Researcher: A loop tyrosine marks this site on RsfS, a ribosomal silencing factor from a Myxococcales bacterium.

The target is MIKPPDAESRAFAIFVADALSEKKGSDVTILEVGPIVGYTEYFVVCNGRSDRLVKALADHVCRHSREQLKRHTLSTEGTERGQWALLDFGDIVVHIFRDQERVFYDLDGLWEDAPRVPYEPPPPPVAAMGT

The starting minibinder, our first reference, is MKEIEKILELIDKFPEEDREEILKLFEEFVKKYPEGGPVYGLIKLILRKALKFLKEGEPAKEKYEKTIKAIKKLLRSYIKR

Folding the sequences together gives this model.
């Protein structure tokens, strides 16, 4: 039994999560929402600590996905203000919040019934972290 | 205000039974969050997806029903906050 769209979409969600983590996105979470919401298969949710970082994360994801995987957004919302950027790729929707907006809108709680995809961000370089 | 008008235009395109409930919920939402903010973008995205599934008809009927349920859940949740 083959589920190519789900497997391909899951891999894409992880690819986006990696891109966000590499560009200093925090609290990166992947929600398996397809059976629940119907309009997409996964949410990838992330914080940026500032408006500028949120915008940069959104730009990076769009550019990186297009260049590496030939994946293009169908639509975007909120990328200019940098408070909550929405990137609709069809099979996944990427949510990039400022910290304050992440807490207020609490998509994790709203969709608490959605399984999380197990995800570990790549570790930071040890020398750069000063541990 | 332009985001509210765009969303109302989208809502007007739905079948009567879904339209009336979504409109009621959205109007309550706007009373509580009149500044709108980034959440209006999410509402607009979900409504556009639902209308696309509605236009596709029977092959997308299950997706339509789930998407309608999702937008109602989203609006109800934020109204209660």

Modeller: Every structure here, and every verdict on binding, is computed rather than measured. Mutations are in the binder; the residues they touch are the target's unless I say otherwise.

Researcher: Ile46 and Phe53 rest against that tyrosine, Tyr39, and Arg81 hydrogen-bonds to the Phe104 and Tyr105 backbone. Can I46F, F53V and R81M out-bind the reference?

Modeller: No, they are predicted to fall far short. No reliable pose emerges, so the cause is unclear.

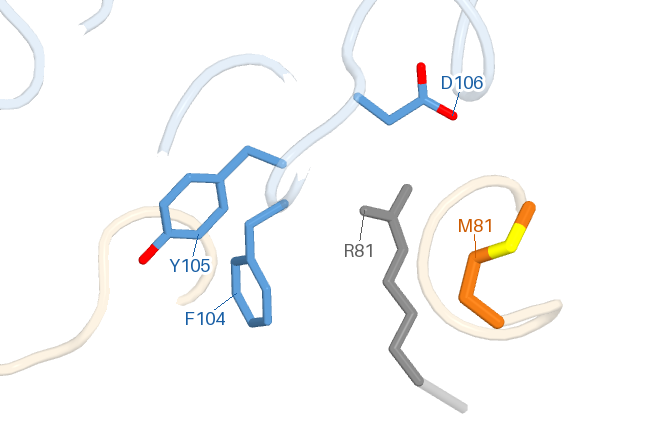
R81M overlaid on the reference pose near Phe104 and Tyr105, with old side chains gray, new orange and target residues blue. These views use one predicted model apiece and draw its polar contacts as dashes; the text follows the consensus of the predictions, so the two can differ.

Researcher: How do R19I, G36L and L42H look? Arg19 has no stable contact, Gly36 grazes Tyr105, and Leu42 lies against Trp84 and Leu86.

Modeller: Poor; predicted binding deteriorates sharply. His42 keeps those partners and hydrogen-bonds to Trp84's backbone, but contacts elsewhere disappear. A polar ring may suit this greasy patch badly.

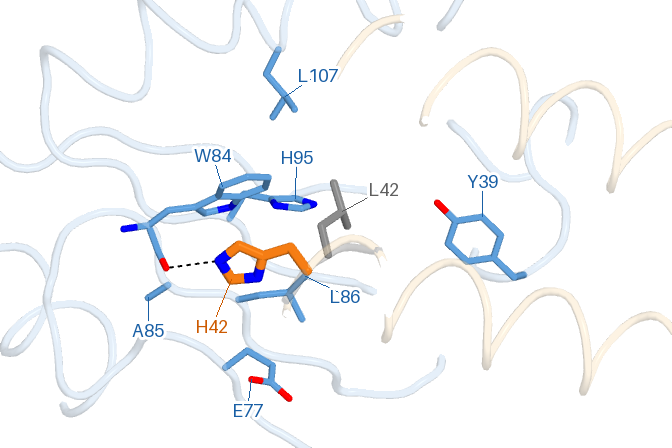
L42H beside Trp84 and Leu86.

Researcher: Pro38 touches Trp84. Is binding better or worse with P38W?

Modeller: Worse, most likely. Tryptophan also reaches Phe97, Tyr105, Leu107 and Trp111, but the binder's Val39 and Leu42 lose Trp84, suggesting that its bulk displaces them.

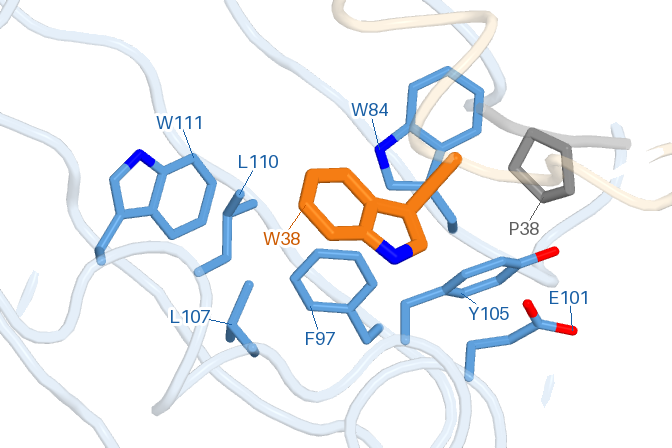
P38W among Trp84, Phe97 and Tyr105.

Researcher: Can P38H, L45M and K73N beat the reference? Besides Pro38's contact, Leu45 touches Tyr39 and Asp88, and Lys73 touches Leu110 and Trp111.

Modeller: No, the modelled variant falls short. His38 hydrogen-bonds to Gln83 and Met45 adds Val93, but Asn73 disengages and the binder's Thr67 loses its bonds to Val37. Those losses may outweigh the gains.

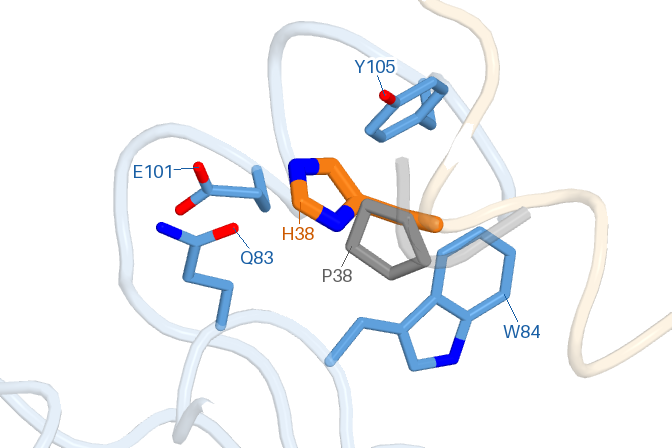
P38H near Gln83 and Trp84.

Researcher: How about Y33N, G41D and K66L? Tyr33 touches Phe104, Gly41 skims Glu77 and Leu86, and Lys66 meets Pro35 and Gly38, hydrogen-bonding to Pro35's backbone.

Modeller: Predicted binding deteriorates greatly. Without a dependable pose, no single mutation can be blamed.

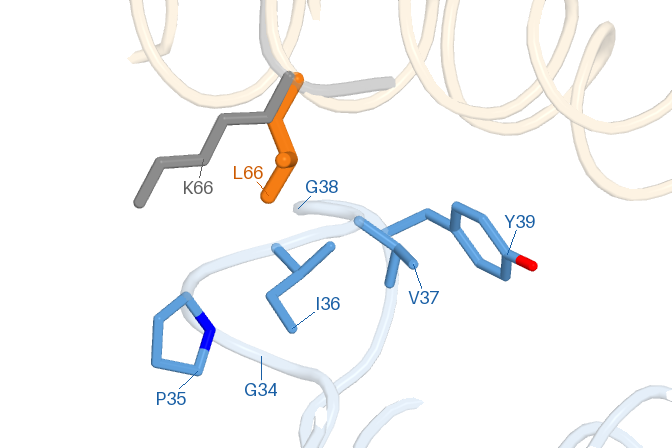
K66L overlaid on the reference pose near Pro35 and Gly38.

Researcher: Better or worse with Y33E, K44A and T67R? Tyr33 touches Phe104, Lys44 salt-bridges Glu77, and Thr67 hydrogen-bonds to Val37's backbone.

Modeller: Much worse, most likely, with no trustworthy pose. Arginine could crowd the target's loop, but that is conjecture.

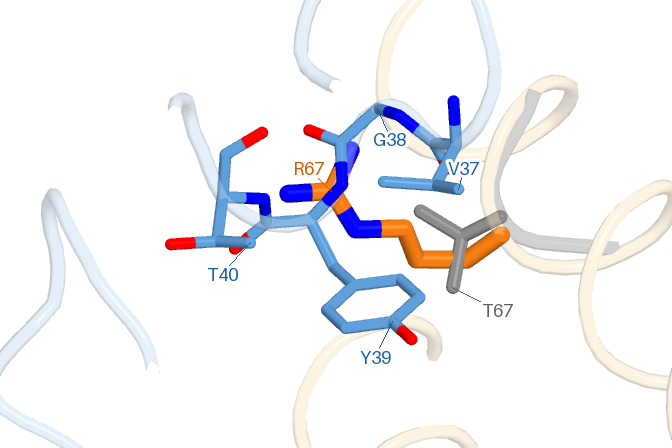
T67R overlaid on the reference pose near Val37 and Tyr39.

Researcher: Arg48 also salt-bridges Glu77. Can R48K out-bind the reference?

Modeller: No, the prediction is a tie. Lys48 holds no lasting contact, so that bridge seems dispensable.

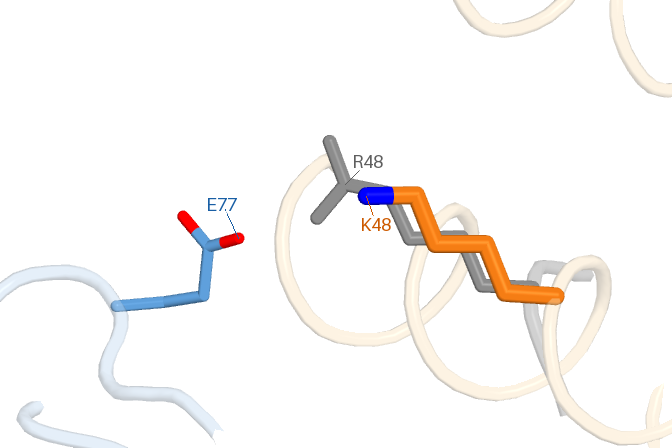
R48K near Glu77.

Researcher: How do V39A, L45E and R48Y look? Val39 touches Trp84 and Tyr105, Leu45 meets Tyr39 and Asp88, and Arg48 pairs with Glu77.

Modeller: Poor; modelled binding weakens. Ala39 loses Trp84 and Tyr48 finds no partner. Glu45 hydrogen-bonds to Ser75 but sits near Glu77 and Asp88, which probably repel it.

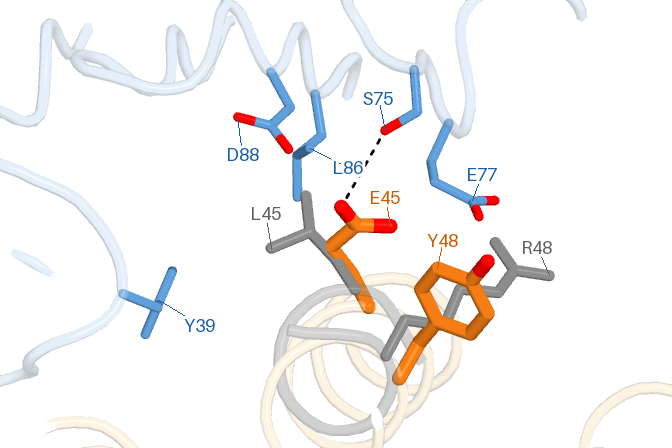
L45E and R48Y near Ser75, Glu77 and Asp88.

Researcher: Better or worse with K66L alone, replacing the lysine against Pro35 and Gly38?

Modeller: Better, most likely, and it becomes the reference. Leucine keeps both partners without the hydrogen bond; a nonpolar side chain presumably costs less to bury there.

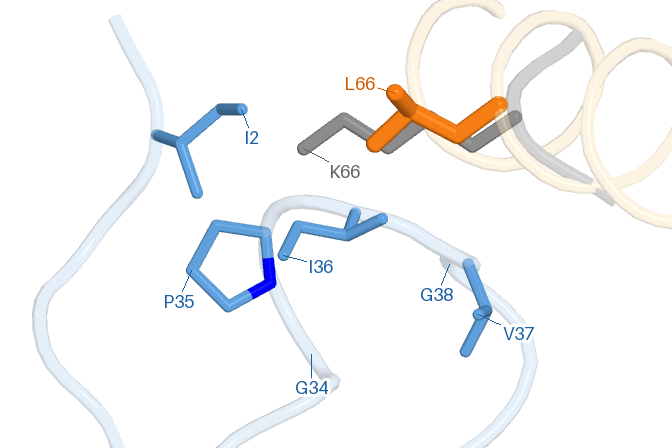
K66L against Pro35 and Gly38.

Researcher: Can G41D, S77Y and Y78F out-bind that? Gly41 brushes Glu77, Ser77 brushes Leu110, and Tyr78 lies on Tyr105, hydrogen-bonding to its backbone.

Modeller: Yes, by prediction they can, and all three carry forward. Tyr77 hydrogen-bonds to Asp106 and covers Gly109 and Leu110, while Phe78 retains Tyr105. That added coverage may offset placing Asp41 near the like-charged Glu77.

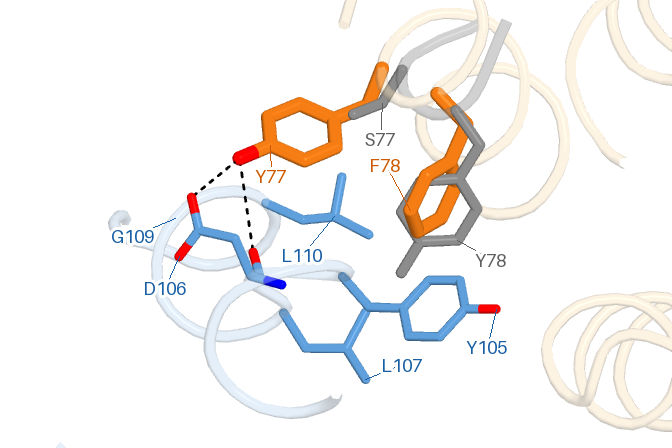
S77Y and Y78F near Tyr105, Asp106 and Leu110.

Researcher: How do K73E, Y77F and F78S look? Lys73 touches Leu110 and Trp111; Tyr77 and Phe78 sit as just described.

Modeller: Very poor; computed binding drops steeply. Phe77 still covers Leu110, without hydrogen bonds, but Glu73 hardly reaches it and Ser78 lets go of Tyr105. Lost nonpolar packing is a plausible cause.

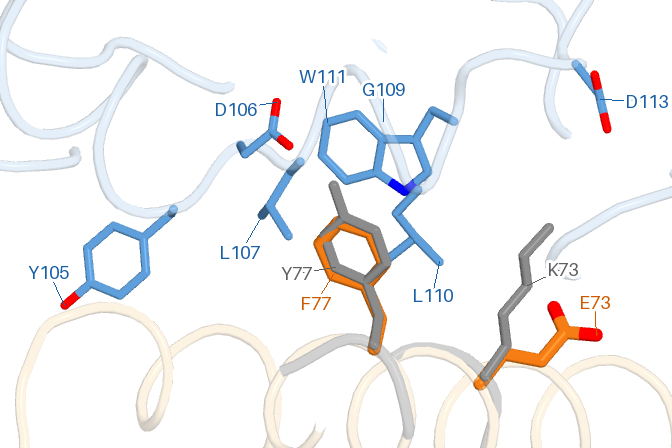
Y77F and K73E near Asp106, Leu110 and Trp111.

Researcher: Ile46, Lys49 and Phe53 all touch Tyr39, and Lys49 salt-bridges Asp88. Better or worse with I46M, K49H and F53L?

Modeller: Better, most likely, making this the reference. All three keep Tyr39, and His49 hydrogen-bonds to Asp88. The binder's Lys63 now pairs with Glu41, and its Lys44 regains Glu77. The trio may fit Tyr39 more comfortably, though credit can't be divided.

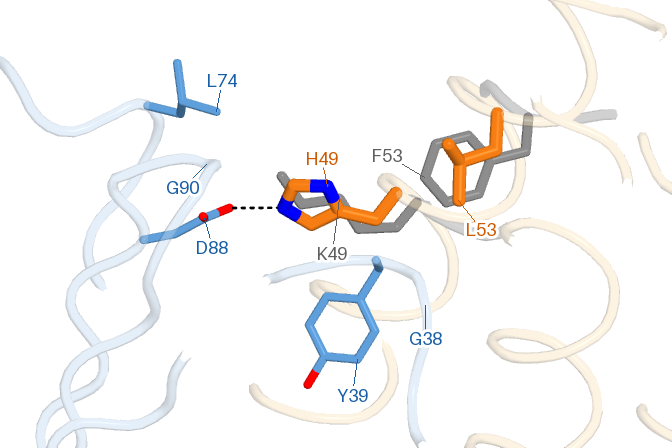
K49H and F53L near Tyr39 and Asp88.

Researcher: Can T67V, Y77K and F78M beat it? Thr67 hydrogen-bonds to the Val37 and Tyr39 backbone, Tyr77 to Asp106, and Phe78 touches Tyr105 and Leu107.

Modeller: No, predicted binding falls far short. Lys77 salt-bridges Asp106, but Met78 loses Leu107 and Val67 keeps only the backbone-to-backbone bond. Losing the hydroxyl and both rings may each matter.

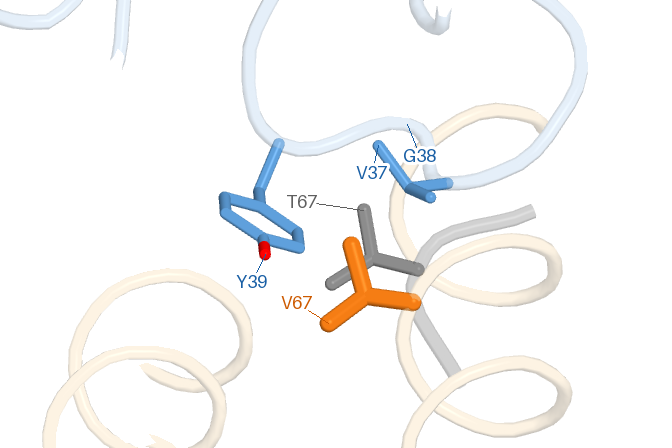
T67V beside Val37, Gly38 and Tyr39.

Researcher: Arg81 bonds to the Phe104 and Tyr105 backbone. How does R81K look?

Modeller: Unremarkable, with predicted binding about unchanged. Lysine keeps the Phe104 bond and leans on Tyr105, apparently an adequate substitute.

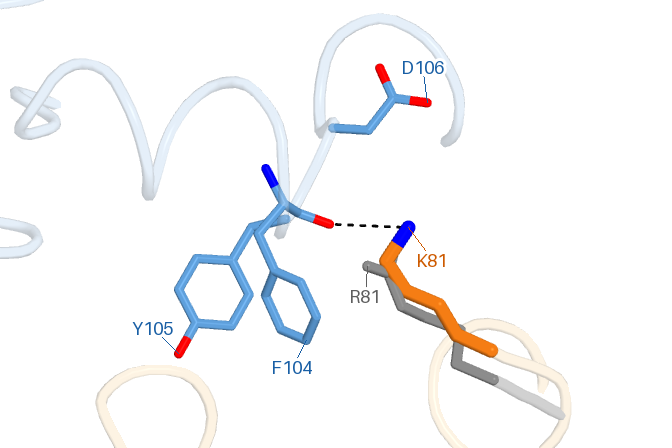
R81K near Phe104 and Tyr105.

Researcher: Glu16 has no regular target contact. Better or worse with E16K?

Modeller: Most likely neither. Lys16 also stays clear, which probably explains why reversing the charge matters little.

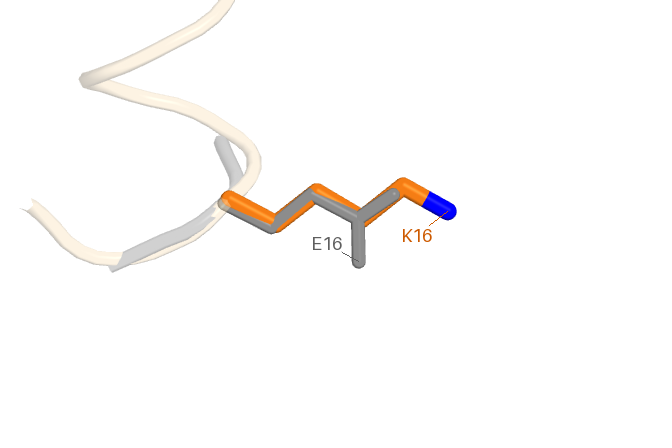
E16K, with no target residue close enough to draw.

Researcher: Can E35Y, Y77F and F78Y out-bind the reference? Glu35 has no steady partner, Tyr77 meets Asp106 and Leu110, and Phe78 meets Tyr105 and Leu107.

Modeller: No, they tie in the prediction. Tyr35 stays unengaged, Phe77 packs without hydrogen bonds, and Tyr78 bonds to Tyr105's backbone. The rings seem to matter more than which carries the hydroxyl.

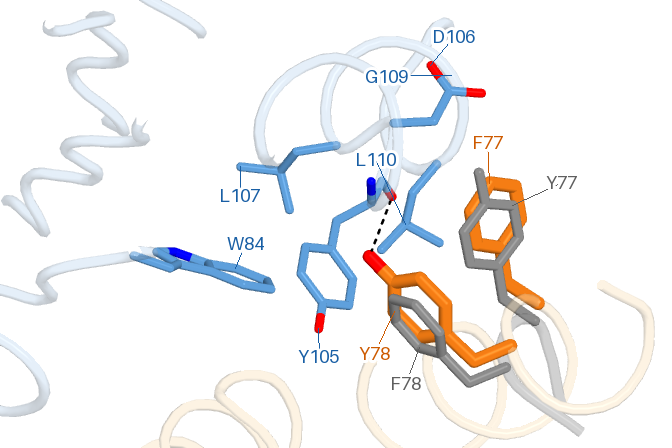
Y77F and F78Y near Tyr105, Asp106 and Leu110.

Researcher: How do L53F, A70V and R81H look? Leu53 touches Tyr39, Ala70 sits against Val37 and Trp111, and Arg81 holds the Phe104 and Tyr105 backbone.

Modeller: Poor; modelled binding deteriorates heavily. Phe53 keeps Tyr39 and His81 bonds only to Phe104. Val70 loses Trp111, and the binder's Thr67 loses its backbone-to-backbone bond with Val37, so valine may be prying the helix away.

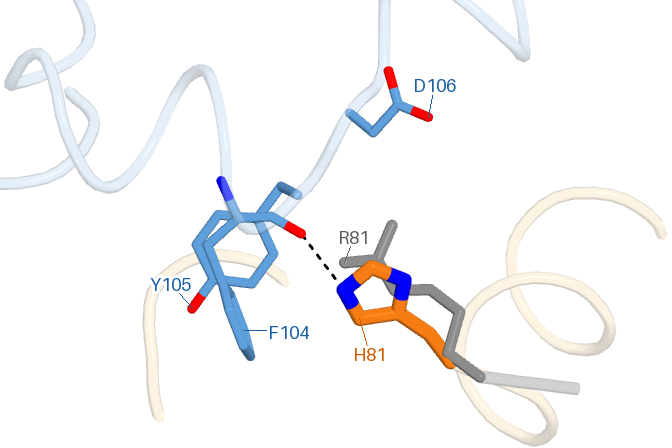
R81H near Phe104 and Tyr105.

Researcher: Better or worse with F29Y, Y77F and F78Y? Phe29 has no stable target contact; the rings at 77 and 78 cover Leu110 and Tyr105.

Modeller: Most likely neither. Tyr29 stays off the target, Phe77 covers Leu110 and Tyr78 bonds to Tyr105, again suggesting the rings can trade places.

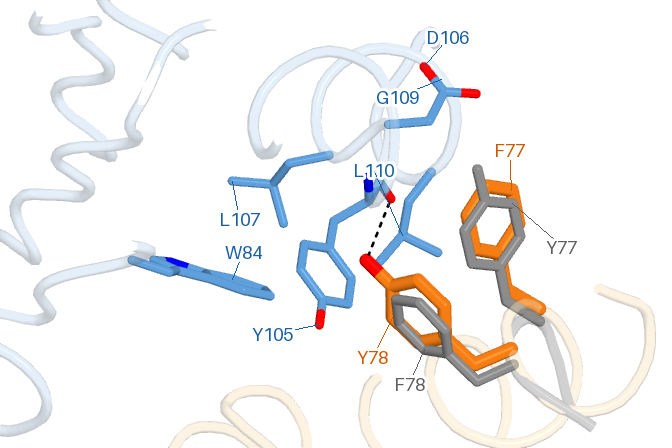
Y77F and F78Y beside Tyr105 and Leu110.

Researcher: Which design is best overall?

Modeller: The one carrying G41D, I46M, K49H, F53L, K66L, S77Y and Y78F, predicted to bind far better than the start.

Its sequence is MKEIEKILELIDKFPEEDREEILKLFEEFVKKYPEGGPVYDLIKLMLRHALKLLKEGEPAKEKYELTIKAIKKLLRYFIKR

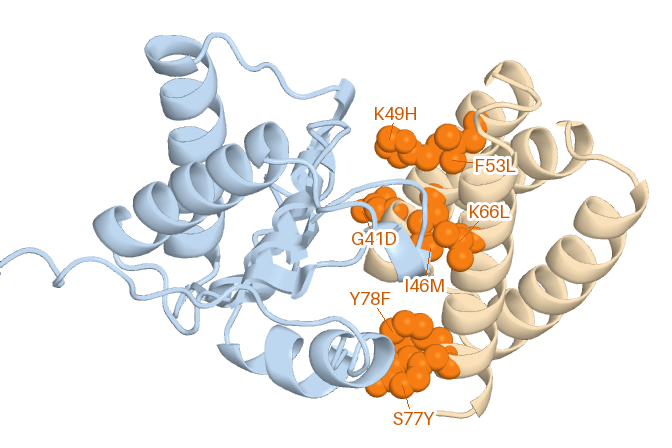
The final complex, target pale blue and binder pale orange, with mutated side chains as orange spheres.

Researcher: What does this target want from a binder?

Modeller: The predictions favor two largely nonpolar helix faces. On one, the binder's Leu45, Met46, His49 and Leu53 surround the target's Tyr39, with His49 bonding to Asp88, while compact Pro38 and greasy Leu42 cover Trp84. On the other, they favor leucine at 66 against Pro35, threonine at 67 bonding to the loop backbone, small Ala70 and long Lys73 by Trp111, and aromatics at 77 and 78 over Leu110 and Tyr105. Arginine or lysine at 81 serves the Phe104 backbone.

They disfavor bulk at binder position 38 and, less certainly because those mutations came in groups, bulk at 70, a polar residue at 42, acid at 45, shorter side chains at 73 and losing the ring at 78.